# Reading mutations in a minibinder against PaaI

The target is the acyl-coenzyme A thioesterase PaaI from Pseudomonadota.

Target sequence: MASETHYGEGGDVFERIQAMMKWTPQGRALGFEVTKLEGNHVWGRAPYKPELVGDPETGVIAGGVITTFLDQLCGMAAVLAMKEPSMVATIDIRIDYMRGATPGRDVLAEAHCYKIGRNVAFVRAVAFEDDAGNPIAHATATFMVNATRKFGANLTEKKS

Starting binder sequence: SNYVRLSRITFRAPPSLLPELKQEGAWAVNLHMVTYDLRLLEKRQDGDTAYYWAIDPEGDRFLIRAVLYERDGHVVIDVDLFQKLPN

In silico complex, binder last:
Amino acid sequence: MASETHYGEGGDVFERIQAMMKWTPQGRALGFEVTKLEGNHVWGRAPYKPELVGDPETGVIAGGVITTFLDQLCGMAAVLAMKEPSMVATIDIRIDYMRGATPGRDVLAEAHCYKIGRNVAFVRAVAFEDDAGNPIAHATATFMVNATRKFGANLTEKKS
Amino acid sequence: SNYVRLSRITFRAPPSLLPELKQEGAWAVNLHMVTYDLRLLEKRQDGDTAYYWAIDPEGDRFLIRAVLYERDGHVVIDVDLFQKLPN
Repeated sequence: MASETHYGEGGDVFERIQAMMKWTPQGRALGFEVTKLEGNHVWGRAPYKPELVGDPETGVIAGGVITTFLDQLCGMAAVLAMKEPSMVATIDIRIDYMRGATPGRDVLAEAHCYKIGRNVAFVRAVAFEDDAGNPIAHATATFMVNATRKFGANLTEKKS
Repeated sequence: SNYVRLSRITFRAPPSLLPELKQEGAWAVNLHMVTYDLRLLEKRQDGDTAYYWAIDPEGDRFLIRAVLYERDGHVVIDVDLFQKLPN
């Protein structure tokens, strides 16, 4: 009678990571999705959306989606590597571009956590359109993990 | 002056991709704004550096600073998020 797969009940890790990707306002608004998990590796897709417009000052456009996508996907890879998943926060992310993204094409990416310590996770990613051998960009990121402090004490203090 | 850096997003590209890089820089500013639920108070441009002062719903003050520069034949944009410390 019991289903062999349930969200959050020892069910599919893929469904949990996918839910986390969709939970953020950015992931929902931009349509990011996780497409595959394998070991400590996460694959995702950022669909092309020609109507993406926003930004009262800078003119945010579809071409800027890669930054958000890689930050989100790398965060998912950090969560995937944790024994006890919890909130992560980006410390640094560096994105090295080899070429521009092609308008009208989805962006794919693979990210993996290649080292995780007690408080910091180290993640690499590659973004591409159809072939990882011809990448758009590479990313290297570090995430704070298992930390109770973040965002300069934005958290509410808790009593014993 | 009394700021702590919370996060940095860096972009690096060949000079031929400068227009694309500026678009990514603009996205990074917006990403910081959305991630921390910030409302823009003031923006200033000083050459290749842009400053965005902002505030969150709790009243905490933030600065986003985007700096464009060249290094080793590449163009680079650092987009830093700082939180203002109490007096």

All structures and binding outcomes here are computed predictions, not measurements.

## I9→L and N30→H

What is your best estimate: do the binder mutations I9→L and N30→H strengthen, weaken or preserve binding?

Result: They preserve it, by this prediction, so the starting design remains the reference, the best design so far. Leucine, like isoleucine, rests against target I93, and binder position 30 makes no lasting contact either way.

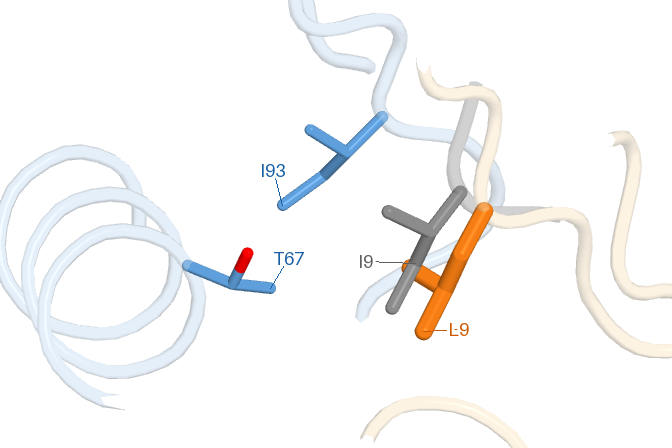
I9→L near target T67 and I93, with the old side chain gray, the new one orange and target residues blue. Dashes in these pictures mark polar contacts in a single prediction; the description keeps to bonds found in a majority of the models.

## Q83→E

True or false: the Q83→E variant binds less tightly than the reference.

Result: False; predicted binding is roughly equal. Binder Q83 only grazes target F151 and G152, so there is probably little to lose when glutamate drops those contacts and the binder shifts.

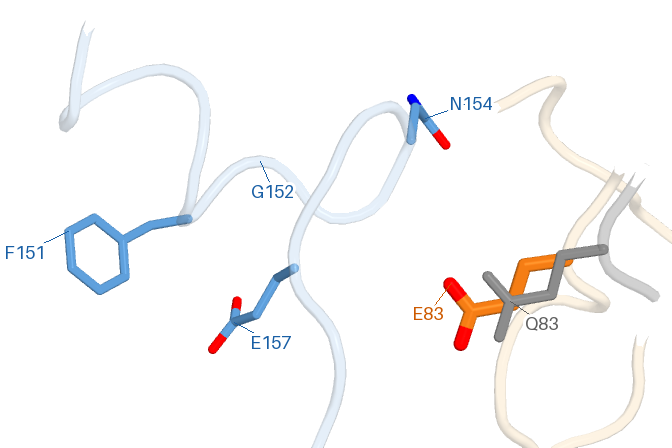
Q83→E near target F151 and G152.

## E24→V and F62→V

Do E24→V and F62→V compromise recognition of the target?

Result: Yes, predicted recognition suffers. Binder V24 still lies against target G63 and Y97 but cannot make glutamate's hydrogen bonds to T67 and Y97, and the binder shifts. Binder position 62 has no stable target contact, though shrinking it could disturb the fold. Either mutation may be responsible.

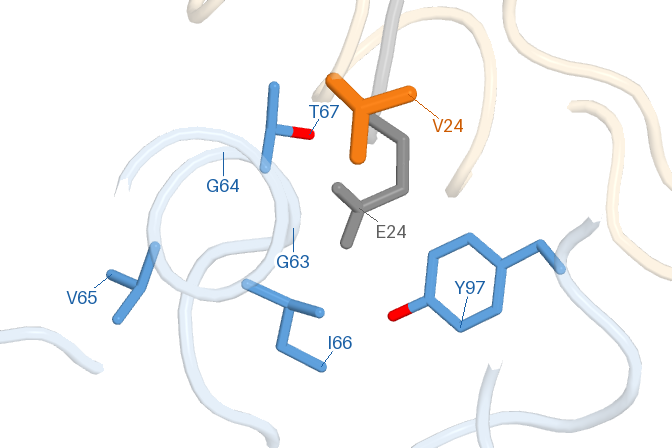
E24→V near target G63, T67 and Y97.

## R8→Y and I9→V

How does the variant with R8→Y and I9→V compare with the reference in affinity?

Result: Its predicted affinity falls short. Binder Y8 keeps the backbone hydrogen bonds to target I91 and I93 and adds contact with D92, while binder V9 still meets target I93. These contacts do not explain the decline.

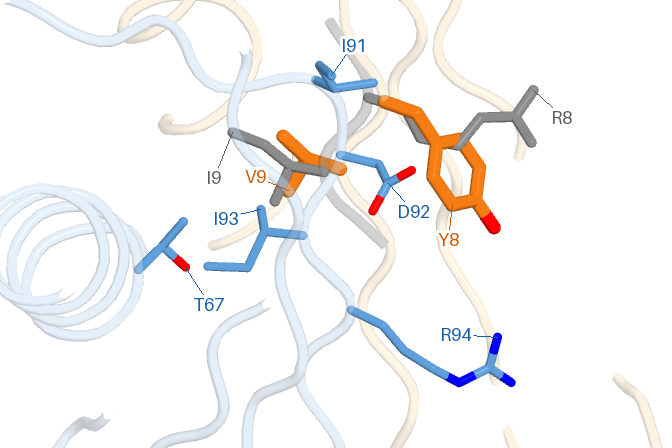
R8→Y and I9→V near target I91, D92 and I93.

## I9→V and W27→M

Would the variant with I9→V and W27→M outcompete the reference for the target?

Result: Plausibly not; they are predicted to be evenly matched. Valine retains contact with target I93, and methionine replaces tryptophan against target G64. Tolerance of I9→V here hints that R8→Y was the costlier mutation in the previous variant.

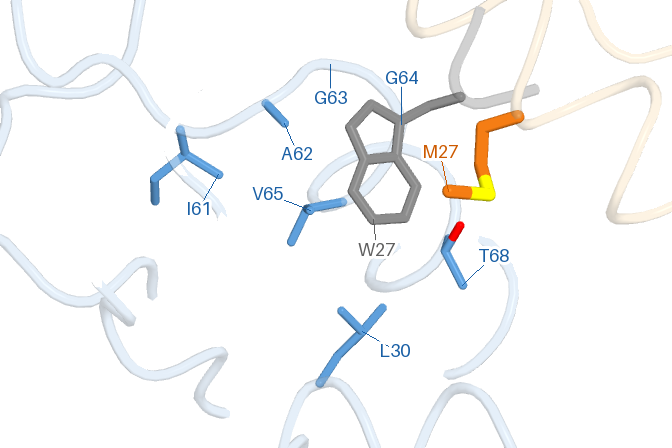
W27→M near target G64 and T68.

## L6→F

What is your verdict on L6→F: tighter, looser or the same binding?

Result: About the same, as modelled. The binder shifts, but phenylalanine leans on target F151 as leucine does, and the aromatic ring brings no evident advantage.

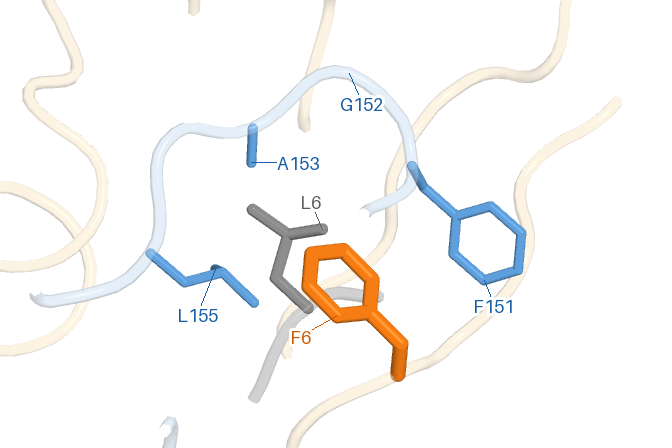
L6→F near target F151.

## L17→A and V34→A

Would you estimate that L17→A and V34→A strengthen, weaken or preserve binding?

Result: They preserve predicted binding. Binder A17 no longer reaches target R99, while position 34 still just brushes target Q26. New salt bridges from binder D56 and D60 to target K150 may offset the loss.

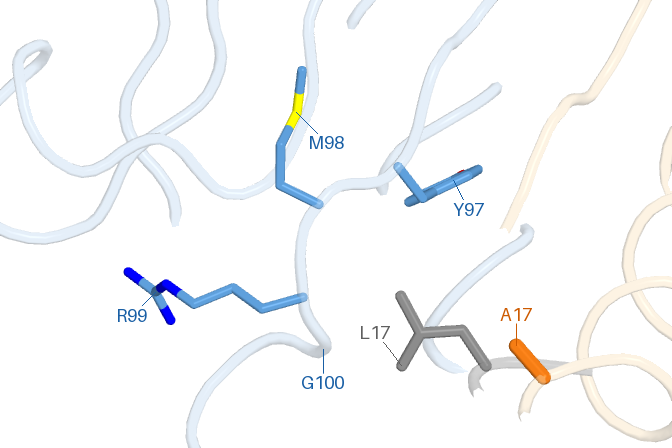
L17→A near target Y97 and R99.

## F11→D and R12→L

True or false: the variant with F11→D and R12→L binds less tightly than the reference.

Result: True, it is predicted to bind far less tightly. Binder F11 sits against target T67 and I95, whereas aspartate meets Y97 instead, and the binder shifts. Binder L12 keeps the backbone hydrogen bonds to target I95 and Y97. Putting a charge in a largely nonpolar site is a likely cause, although R12→L may contribute.

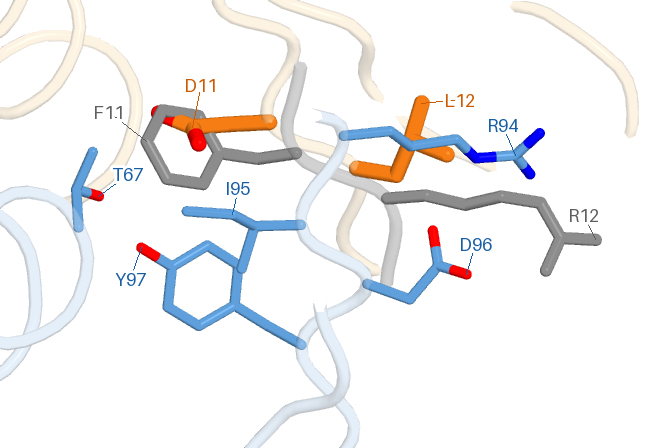
F11→D and R12→L near target T67, I95, D96 and Y97.

## F11→L

Does F11→L compromise recognition of the target?

Result: No, predicted recognition improves greatly, and this variant becomes the reference. Leucine keeps the contacts with target T67 and I95 and adds Y97, suggesting that a smaller, branched hydrophobic side chain fits better than a ring.

Elsewhere, binder Y36 gains contact with target R149, and binder D56 and D60 form salt bridges to target K150. Binder R5 and L6 lose their respective contacts with target D92 and F151.

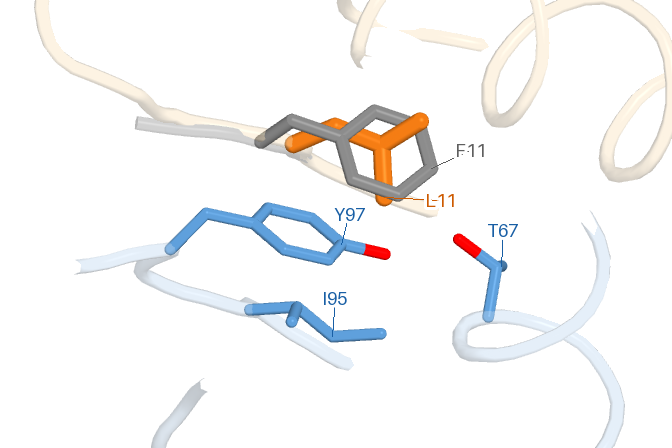
F11→L near target T67, I95 and Y97.

## T10→Q and A28→Q

How does affinity compare with the new reference once T10→Q and A28→Q are added?

Result: The variant is predicted to fall short. Binder Q10 keeps threonine's backbone pairing and its contact with target R94. Binder Q28 presses on target T67, which alanine only skims, and binder E24 loses its hydrogen bond to that residue's backbone. Crowding is plausible, but the two mutations are not separated.

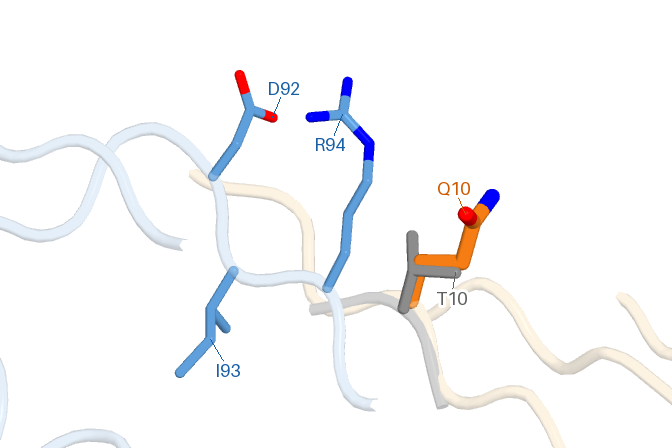
T10→Q near target I93 and R94.

## Q83→Y

Would the Q83→Y variant outcompete the reference for the target?

Result: No, it is predicted to lose. In this reference, binder Q83 rests on target F151 and hydrogen-bonds to its backbone. Tyrosine does neither, and binder Y36 loses packing against target R149, while binder D60 loses its salt bridge to target K150. Position 83 may have more to lose now than when Q83→E was tried.

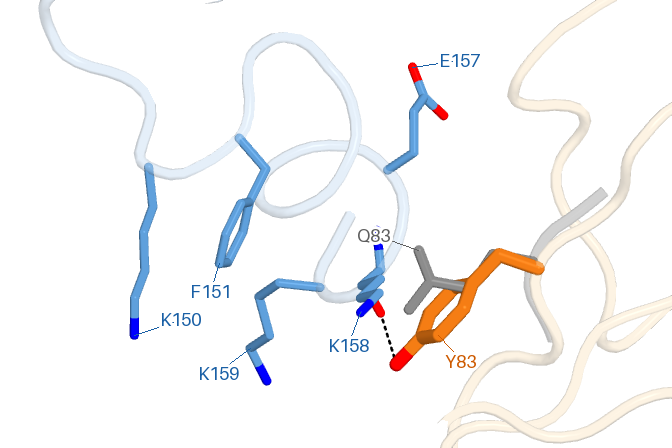
Q83→Y near target K150 and F151.

## I9→T and Y36→W

What is your verdict on I9→T with Y36→W: tighter, looser or the same?

Result: Looser, by this prediction. Binder W36 lies against target R149 and K150 but lacks tyrosine's hydrogen bond to the R149 backbone. Binder T9 still touches target I93, though with a more polar side chain. Either change could account for the loss.

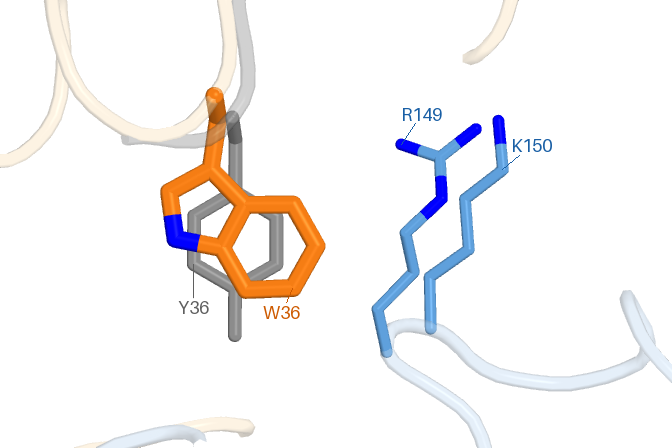
Y36→W near target R149 and K150.

## A28→H

By your best estimate, does A28→H strengthen, weaken or preserve binding?

Result: It greatly weakens predicted binding. Histidine presses on target T67, binder E24 again loses its hydrogen bond to that residue's backbone, and binder L31 loses contact with target T68. Together with the A28→Q variant, this suggests that the binder's helix has little spare room at position 28.

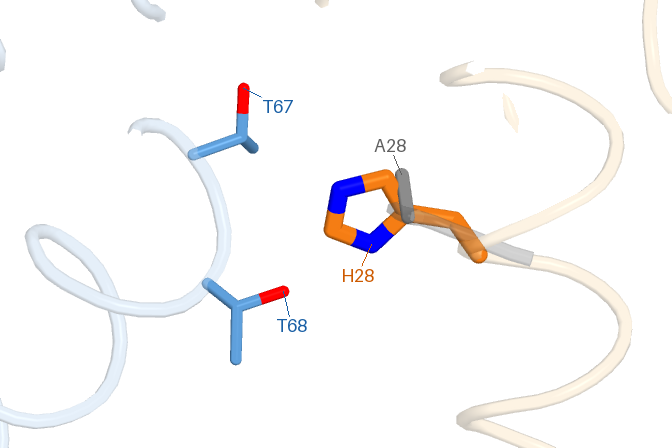
A28→H near target T67 and T68.

## L31→H and Q83→D

True or false: the variant with L31→H and Q83→D binds less tightly than the reference.

Result: False; computed binding is roughly equal, and the reference stands. Binder H31 keeps leucine's contacts with target Q26, T68 and D71 and adds hydrogen bonds to them. Binder D83 lets go of target F151, and the salt bridges from binder D56 and D60 to target K150 disappear. Gains and losses may cancel.

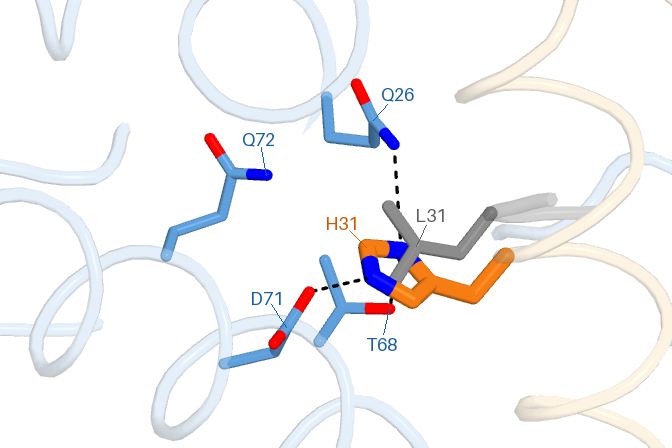
L31→H near target Q26, T68 and D71.

## E24→S and W27→G

Do E24→S and W27→G compromise recognition of the target?

Result: No, predicted recognition improves, and both mutations are kept. Binder S24 gives up glutamate's hydrogen bonds to target G64, T67 and Y97, but stays against G63 and Y97 and bonds to the G63 backbone. Binder G27 only grazes target G64 and T68, where tryptophan leaned on target L30 and G64. Binder Q23 gains a hydrogen bond to the backbone of target G54.

Smaller side chains may let the helix settle better against this glycine-rich surface, though neither mutation can take the credit alone.

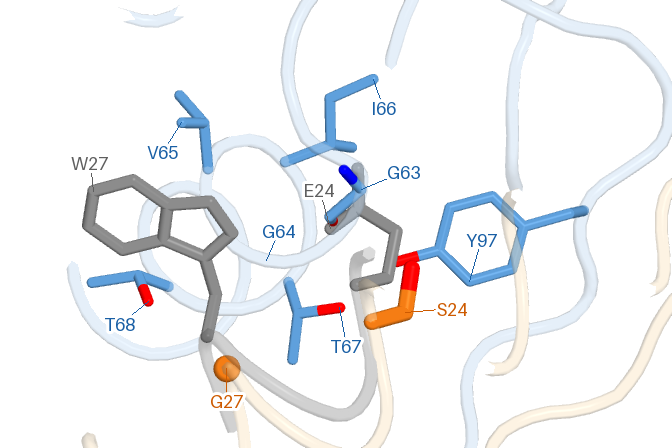
E24→S and W27→G near target G63, G64, T67 and Y97.

## What PaaI wants from a binder

The best design overall carries F11→L, E24→S and W27→G, and is predicted to bind far better than the start.

Final binder sequence: SNYVRLSRITLRAPPSLLPELKQSGAGAVNLHMVTYDLRLLEKRQDGDTAYYWAIDPEGDRFLIRAVLYERDGHVVIDVDLFQKLPN

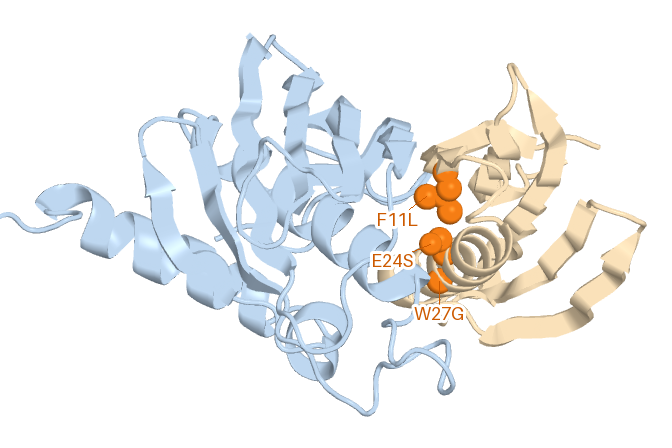
The whole final complex, with the target pale blue, the binder pale orange and side chains that differ from the start as orange spheres.

The predictions favor a binder strand whose positions 8, 10 and 12 pair through the backbone with target I91, I93, I95 and Y97. The clearest side-chain preference is at binder position 11, where leucine fits against target T67, I95 and Y97. Binder position 9 appears to accept isoleucine, leucine or valine against target I93.

On the binder's helix, they favor small residues: S24 together with G27 near target G63 and G64, and A28 facing target T67. Binder L31 covers target T68 and D71, and histidine may also serve there. The target's R149–F151 loop is held by hydrogen bonds from binder Y36 and Q83, while the binder's acidic D56, E58 and D60 pair with target K150.

The predictions argue against bulk at binder position 28 and tyrosine at 83. Less certainly, because each came with another mutation, they disfavor aspartate at 11, tyrosine at 8, threonine at 9, valine at 24 and tryptophan at 36. Added contact alone is a poor guide here, since the mutations carried forward all make side chains smaller.